# Substitutions in a nanobody against a Rhodococcus CarD-like protein

The surface covered by this nanobody is mostly β-strand, bordered by a little helix, with a mix of hydrophobic, polar and charged side chains. It belongs to a CarD-like/TRCF RNAP-interacting domain-containing protein from Rhodococcus, possibly represented here by just one domain. All structures and effects on binding were computational predictions, and none was measured.

Target sequence: MNLNIGDIFLYPHHGSVTVTKLTTRMFKDLPTEYVQFEVAQTGLSIEIPVAKAEALGVRNAISNDEVERVFDILRGPTVDDPSNWSRRYKANQEKLTVGGIFTVSEVIRDLMTRAQEKPLSAGEKRQLEHAMQLVISELVLAMKSDPDDTRRRIEEIYEPASTAAAATV

Starting nanobody: QVQLVESGGGLVQAGGSLRLSCAASRSTSPIKYFGWYRQAPGKQRELVADIYLEDITIYADSVKGRFTIARDNAKNTAYLQMNSLKPEDTAVYYCNARRGPGSRDKLWGQGTQVTVSS

Computed backbone of the complex, before any changes:
């Protein structure tokens, strides 16, 4: 993993972080390379051994091809699952906990599509907001975009198209 | 039952140093997290530093570069080395320990006063 001062990465549960310092220091009498991150959202400083960054889930911005795949997933159809609410809720929670960006994007698509038909529960609203924060953080970094504009772009996918078509008569 | 005992607080001149210790009593499960928090009069308790295992550390921006958290697993003790102390560091400092993520066993010490005179 290439870490340079000023580079921006995603740190699980903390969000976007910027590399602020690279040092070598002794840890248990061994020269160990450390990276210091600043958490954009909280201002916290996190210091870790460079060797642990990948295992902790620190990762680069997704590629342009991966950005396109995120939007393809968001625009795509859902598979209707007749299972009960409790199983859907638990499945979504597992996806948010351990899933990658594509799996989290499926959570957004499924909840946004369901919200078009009937109101989401309080728990589902929290899941949707969590999923949105995760995906927006990835897209903002990859696209170098504004978070509010990025959220609007996702939300626009689920706006009624029939209203726009009626207006063109 | 695990107990946390803080020590090392006191009165110090601005620019000085203190080292806080937090000794945990014997436990049947290893303590994975130690944290230091502080609370000044009229303010909310805030995170100062946290250490996961022995090599992953988190610091508040206000103490970055001045404070260092460490732990000694053989002694089941966490340390906070506080350098270049400022009057705004004056607070009661509390040790916190947890056995794992999501554990309900949030263990707190009684706190130790740190006073930094100008």
């Amino acid at each position: 993993m290439n870490l340079n001062i000023g580079d921006i990465f995603l740190y699980p549960h903390h969000g976007s972080v910027t590399v602020t310092k690279l040092t070598t220091r002794m840890f248990k009498d061994l020269p160990t390379e450390y990276v210091q991150f600043e958490v954009a959202q909280t201002g916290l400083s996190i210091e870790i051994p460079v060797a642990k960054a990948e295992a902790l889930g620190v990762r680069n911005a997704i590629s342009n091809d991966e950005v396109e795949r995120v939007f393809d997933i968001l625009r795509g159809p859902t598979v209707d699952d007749p299972s009960n609410w409790s199983r859907r809720y638990k499945a979504n929670q597992e996806k948010l906990t351990v899933g990658g960006i594509f799996t989290v994007s499926e959570v957004i698509r499924d909840l946004m599509t369901r919200a078009q038909e009937k109101p989401l529960s309080a728990g589902e609203k929290r899941q949707l907001e969590h999923a949105m924060q995760l995906v927006i953080s990835e897209l903002v970094l990859a696209m170098k975009s504004d978070p509010d504009d990025t959220r609007r772009r996702i939300e626009e996918i689920y706006e009624p198209a029939s209203t726009a078509a009626a207006a063109t008569v | 039952q695990v107990q946390l005992v803080e020590s090392g607080g006191g009165l110090v001149q601005a620019g000085g140093s203190l080292r806080l210790s937090c000794a945990a009593s014997r436990s049947t499960s290893p303590i994975k997290y130690f944290g230091w928090y502080r609370q000044a009069p009229g303010k909310q308790r805030e995170l100062v530093a946290d250490i996961y295992l022995e090599d992953i550390t988190i610091y508040a921006d206000s103490v970055k570069g001045r404070f260092t958290i460490a732990r000694d697993n053989a002694k089941n003790t966490a340390y906070l080395q506080m350098n270049s102390l400022k009057p705004e560091d004056t607070a009661v400092y509390y040790c916190n320990a947890r056995r794992g993520p999501g554990s309900r066993d949030k263990l707190w010490g009684q706190g130790t006063q740190v006073t930094v005179s100008s």

Residues are numbered sequentially along each chain, without an antibody numbering scheme. Every substitution was made in the nanobody, on the current lead. The first lead was the starting sequence, which the model could not place on the target with confidence.

## Design 1

Looked at Asp55 to Ser, Ile56 to Thr and Thr57 to Arg, all in CDR2. Predicted call: reduced binding. The set removed a negative charge and a hydrophobic side chain and added a positive charge. Neither version had a reliable pose, so contacts could not explain the drop.

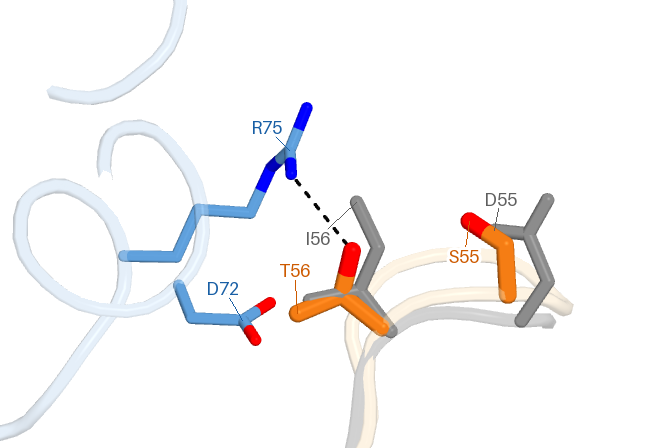
Asp55 to Ser and Ile56 to Thr, overlaid near target Asp72 and Arg75, with old side chains gray, new ones orange and target residues blue. Throughout, dashed lines are the polar contacts of just the one model drawn; the description keeps to bonds found in a majority of the models.

## Design 2

By the model's reckoning, the variant with Thr57 to Val, Ile58 to Val and Tyr59 to Leu was a weaker binder than the current lead. Making this stretch of CDR2 uniformly aliphatic left its placement unresolved.

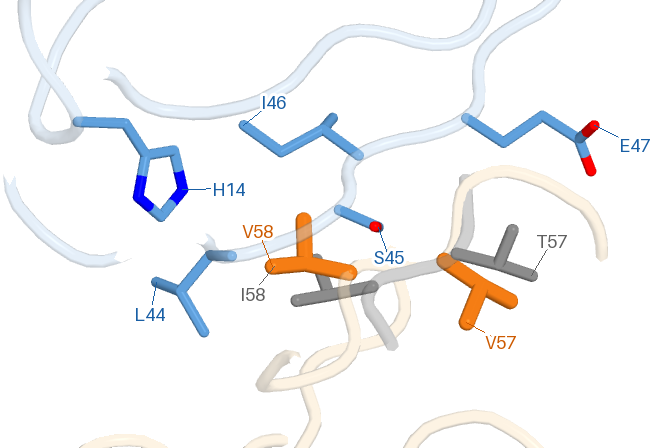
Thr57 to Val and Ile58 to Val, with target His14 and Leu44 through Glu47.

## Design 3

It seemed that Glu54 to Tyr, Asp55 to His and Ile58 to Phe left predicted affinity lower. CDR2 gained aromatic rings and lost its acidic pair, but still had no dependable position on the target.

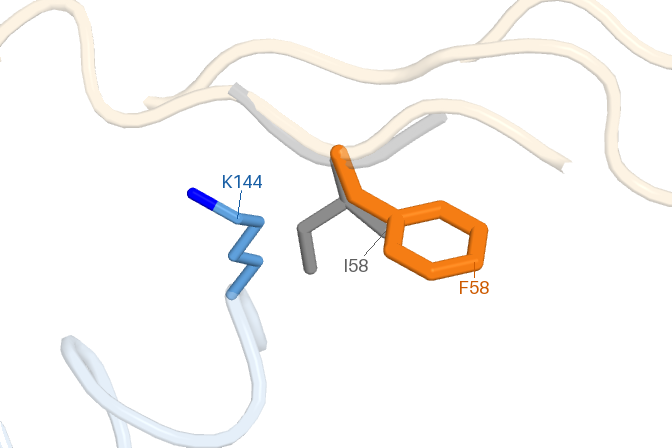
Ile58 to Phe, overlaid near target Lys144.

## Design 4

Looked at Asp55 to Gly alone. Predicted call: weaker binding. Glycine removed the carboxylate and would loosen the loop, but without a trustworthy pose these effects could not be told apart. The starting sequence remained the lead.

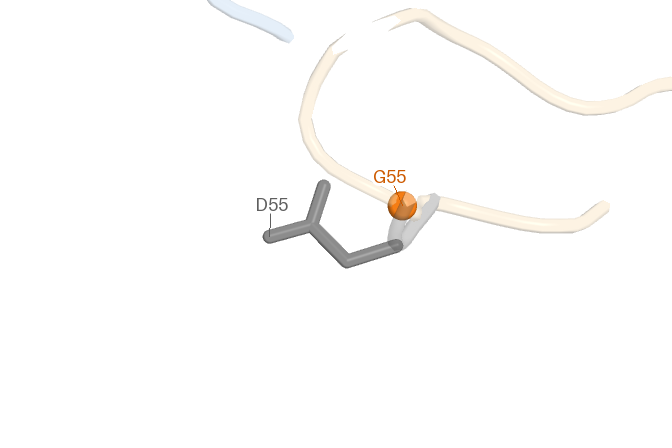
Asp55 to Gly, overlaid, with no target residue near enough to draw.

## Design 5

In the model, Lys32 to Asp in CDR1, with Ile56 to Val and Thr57 to Leu in CDR2, made a far stronger binder. A credible pose emerged. Val56 packed against target Ile48, and Leu57 hydrogen-bonded to target Glu47 backbone to backbone, suggesting that CDR2 lay along a target strand. Asp32 made no consistent contact.

No single substitution could be credited, and all three were carried into the new lead.

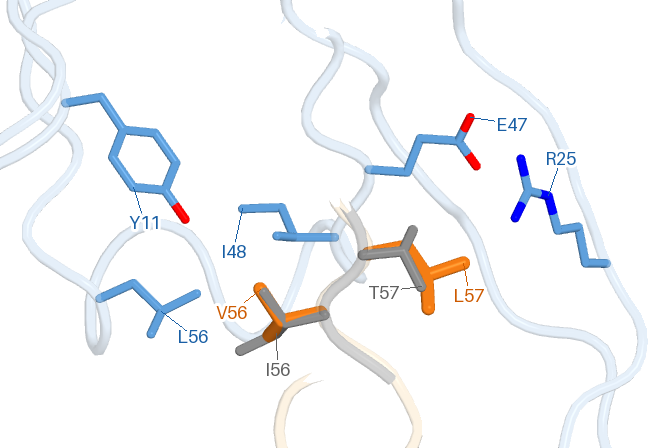
Ile56 to Val and Thr57 to Leu, with target Tyr11, Arg25, Glu47, Ile48 and Leu56.

## Design 6

Leu57 to Val appeared to leave predicted affinity much lower. The backbone bond to target Glu47 survived, and nanobody Lys64 even gained a hydrogen bond to target Gln36, so the contacts did not account for the loss. Valine's branching close to the backbone may have fitted poorly here. Leu57 stayed.

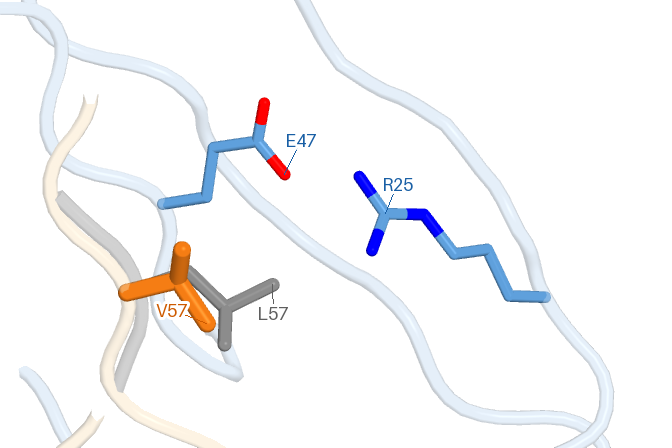
Leu57 to Val, with target Arg25 and Glu47.

## Design 7

Tried Val56 to Ile with Tyr59 to His. Predicted call: sharply reduced binding. In the lead, Val56 rested on target Ile48, while Tyr59 bonded backbone to backbone with target Ser45 and packed against Glu47. The variant could no longer be placed reliably. Either the bulkier branch at 56 or the smaller, more polar ring at 59 could have been responsible.

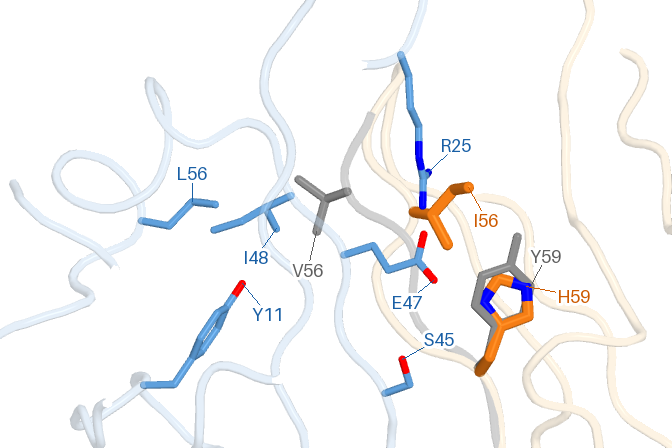
Val56 to Ile and Tyr59 to His, overlaid with target Tyr11, Arg25, Ser45, Glu47, Ile48 and Leu56.

## Design 8

By the model's reckoning, Tyr52 to Ser in CDR2 with Gly102 to Ser in CDR3 gave a stronger binder. Neither position touched the target consistently, before or after, but contacts moved elsewhere. Nanobody Asp55 left target Pro49 and Lys52 to pack against and hydrogen-bond with target Tyr34. Nanobody Glu54 lost its salt bridge to target Lys28.

The benefit was probably indirect, perhaps through a resettling of CDR2. Both serines entered the new lead.

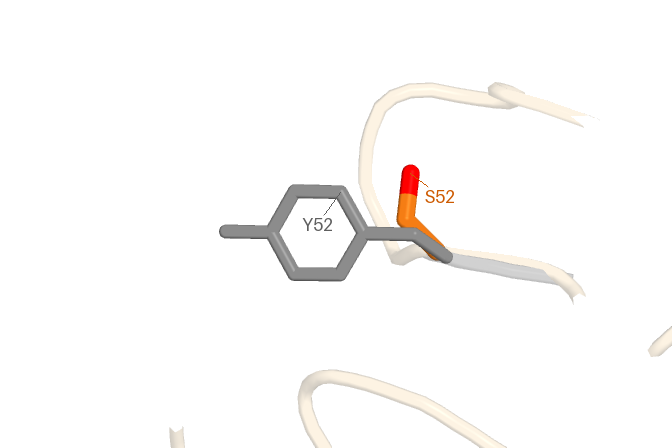
Tyr52 to Ser, with no target residue near enough to draw.

## Design 9

Asp55 to Trp seemed to leave computed affinity far lower. Aspartate had packed against target Phe27 and Tyr34 and hydrogen-bonded to the latter. Tryptophan still lay against Phe27, but lost the Tyr34 packing and held that residue only through a backbone hydrogen bond. Despite its aromatic surroundings, this spot apparently suited a small hydrogen-bond acceptor better than a large ring.

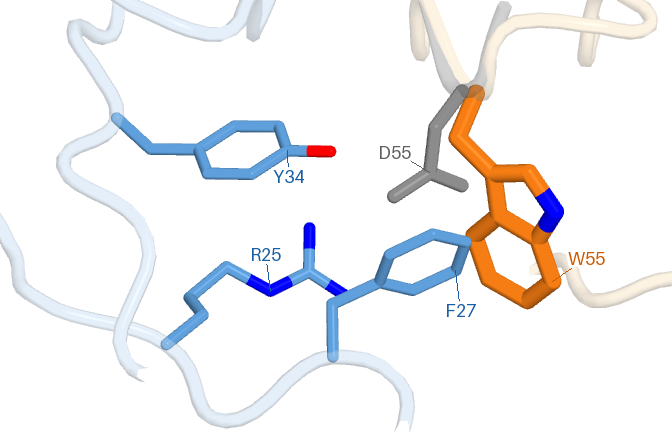
Asp55 to Trp, overlaid with target Arg25, Phe27 and Tyr34.

## Design 10

Looked at Asp55 to Glu. Predicted call: reduced binding. Glutamate kept the charge and the contact with target Phe27, but lost both interactions with Tyr34. Nanobody Tyr59 gained packing on target Glu47, which did not compensate. The extra methylene probably put the carboxylate out of position, so Asp55 stayed.

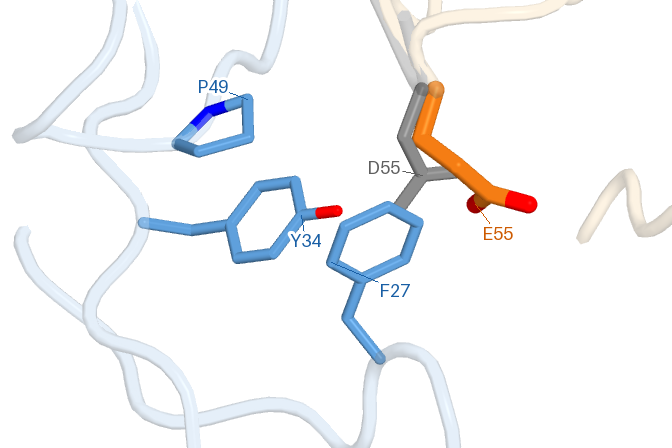
Asp55 to Glu, with target Phe27, Tyr34 and Pro49.

## Design 11

The model rated the Ile58 to Gln variant a far weaker binder than the current lead. Isoleucine had packed against target Leu44 and Ile46, and with glutamine there was no dependable pose. A polar amide would be a poor partner for those aliphatic side chains, suggesting that this hydrophobic contact anchored CDR2.

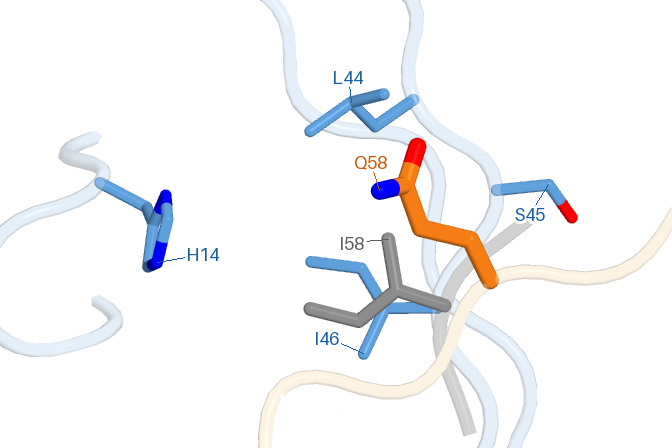
Ile58 to Gln, with target His14, Leu44, Ser45 and Ile46.

## Design 12

It seemed that Val56 to Met with Tyr59 to Arg left predicted affinity about where it was. Methionine packed against target Ile48 and Leu56, as valine did in this lead. Arg59 kept the backbone bond to target Ser45, an interaction that needs no particular side chain. Nanobody Lys64 lost its packing on Ser45. The pair was tolerated but not carried forward.

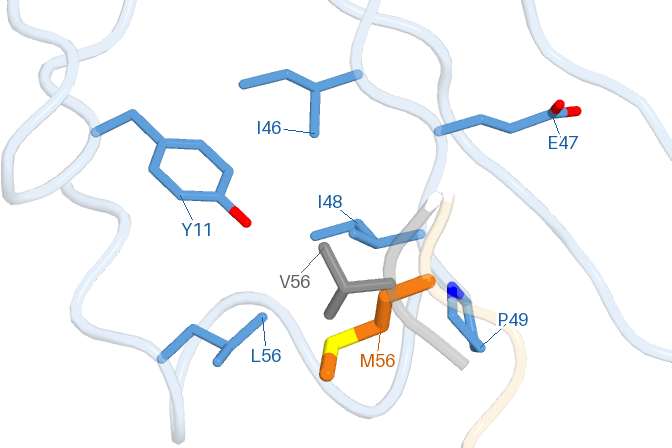
Val56 to Met, with target Tyr11, Ile46 through Pro49, and Leu56.

## Design 13

Looked at Leu57 to Arg. Predicted call: enhanced binding. The backbone bond to target Glu47 persisted, and the new positive charge sat close to target Arg25, normally an unfavorable arrangement. The contacts therefore did not explain the gain. Arginine, like leucine and unlike valine, is unbranched next to the backbone, which may have suited this position. This design became the lead.

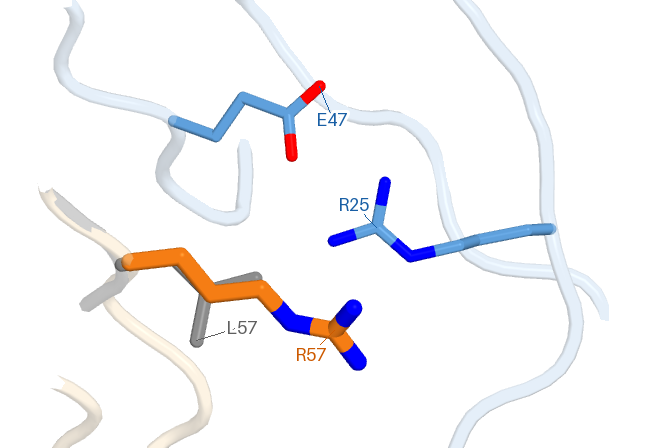
Leu57 to Arg, with target Arg25 and Glu47.

## Design 14

By the model's reckoning, Glu54 to Gln with Asp55 to Phe made a much weaker binder. Glu54 had only grazed target Phe27, Pro49 and Lys52, and glutamine just brushed Pro49. Asp55 in this lead formed a salt bridge with target Arg25, besides its contacts with Phe27 and Tyr34. Phenylalanine kept only the Phe27 packing. Position 55 was the likelier cause, though it was not isolated here.

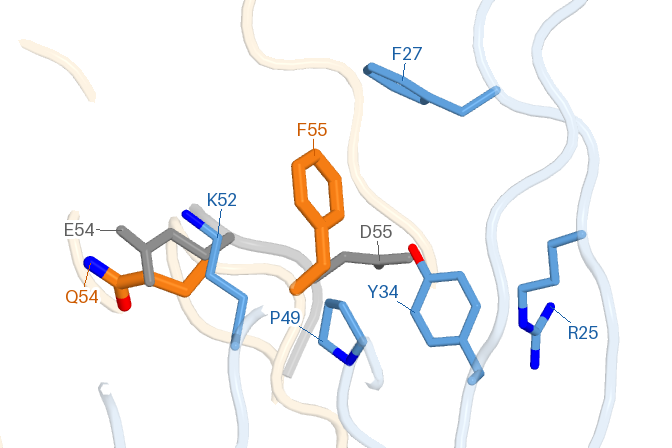
Glu54 to Gln and Asp55 to Phe, with target Arg25, Phe27, Tyr34, Pro49 and Lys52.

## Design 15

Asp55 to Leu, Ile58 to Leu and Tyr59 to Ile appeared to leave modelled affinity far lower. The pose became uncertain. Leu55 could not supply the polar bonds to target Arg25 and Tyr34. The other substitutions reshaped the side chains facing target Leu44, Ile46 and Ser45, and their share of the loss was unknown.

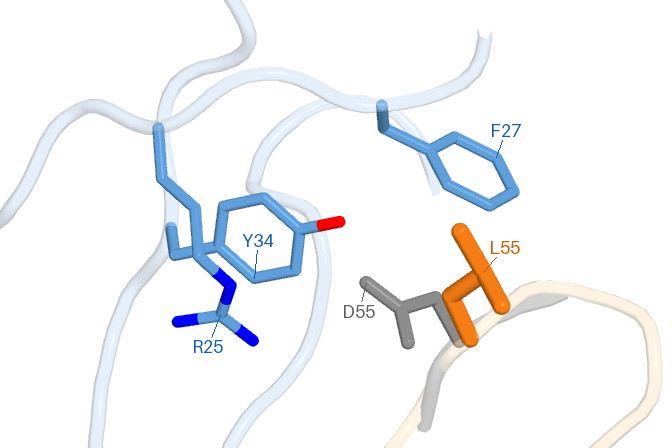
Asp55 to Leu, overlaid with target Arg25, Phe27 and Tyr34.

## Design 16

Tried Asp55 to Phe with Ile58 to Asn. Predicted call: greatly reduced binding. No convincing pose remained. The pair put a nonpolar ring where the carboxylate had met target Arg25 and Tyr34, and an amide where isoleucine had met Leu44 and Ile46. Both were plausible mismatches.

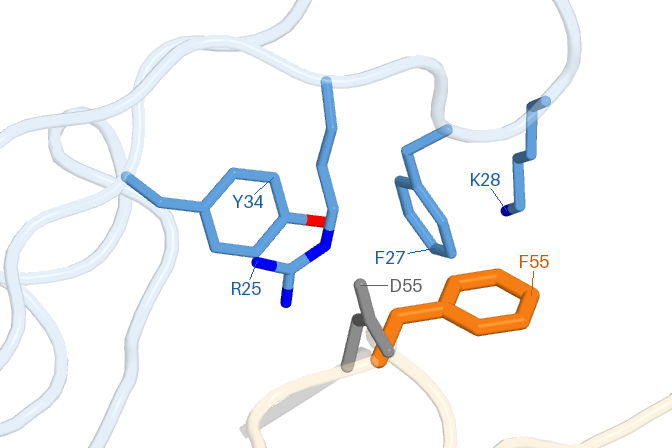
Asp55 to Phe, overlaid with target Arg25, Phe27, Lys28 and Tyr34.

## Design 17

In the model, Asp55 to Gly, Val56 to Ile and Ile58 to Arg gave a far weaker binder than the current lead. Again the placement was unreliable. Glycine removed the side chain that bonded to target Arg25 and Tyr34, isoleucine added bulk beside Ile48, and arginine brought charge to Leu44 and Ile46. Any of these could have contributed.

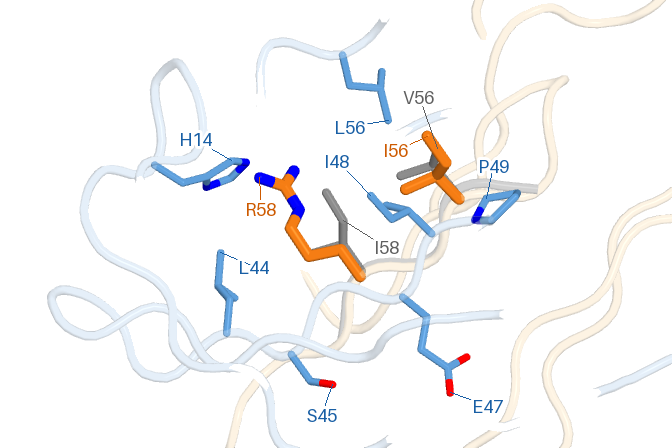
Val56 to Ile and Ile58 to Arg, overlaid with target His14, Leu44, Ser45, Glu47, Ile48, Pro49 and Leu56.

## The best design

Design 13 was the best overall, carrying Lys32 to Asp, Tyr52 to Ser, Ile56 to Val, Thr57 to Arg and Gly102 to Ser. It was predicted to bind far better than the start, with moderate confidence in the interface.

Final sequence: QVQLVESGGGLVQAGGSLRLSCAASRSTSPIDYFGWYRQAPGKQRELVADISLEDVRIYADSVKGRFTIARDNAKNTAYLQMNSLKPEDTAVYYCNARRGPSSRDKLWGQGTQVTVSS

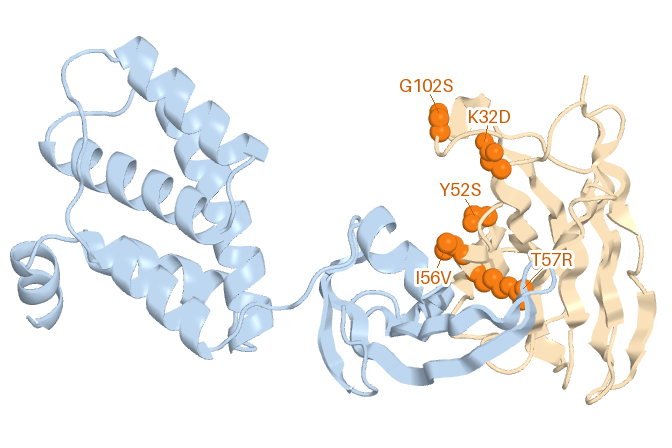
The whole final complex, with the target pale blue, the nanobody pale orange and side chains that differ from the start as orange spheres.

## What this target wants from a binder

The predictions favored CDR2 lying along the target strand, with nanobody positions 57 and 59 bonding backbone to backbone with target Glu47 and Ser45. The framework extended this surface: Asp61 packed against target Gly43, while Lys64 formed a salt bridge with target Glu38 and packed against Ser45.

At nanobody position 55, the model favored aspartate, short and acidic, reaching target Arg25 and Tyr34 while resting on Phe27. At 58 it favored hydrophobic isoleucine against target Leu44 and Ile46. Position 56 suited valine against target Ile48, and methionine there was tolerated together with arginine in place of Tyr59. At 57, arginine ranked above leucine and leucine far above valine, for reasons the contacts left open.

The predictions argued against lengthening Asp55 or making it aromatic, against a polar side chain at 58, and against valine at 57. Isoleucine at 56 also merits caution: it appeared only in designs without a reliable pose, although it was never tested alone.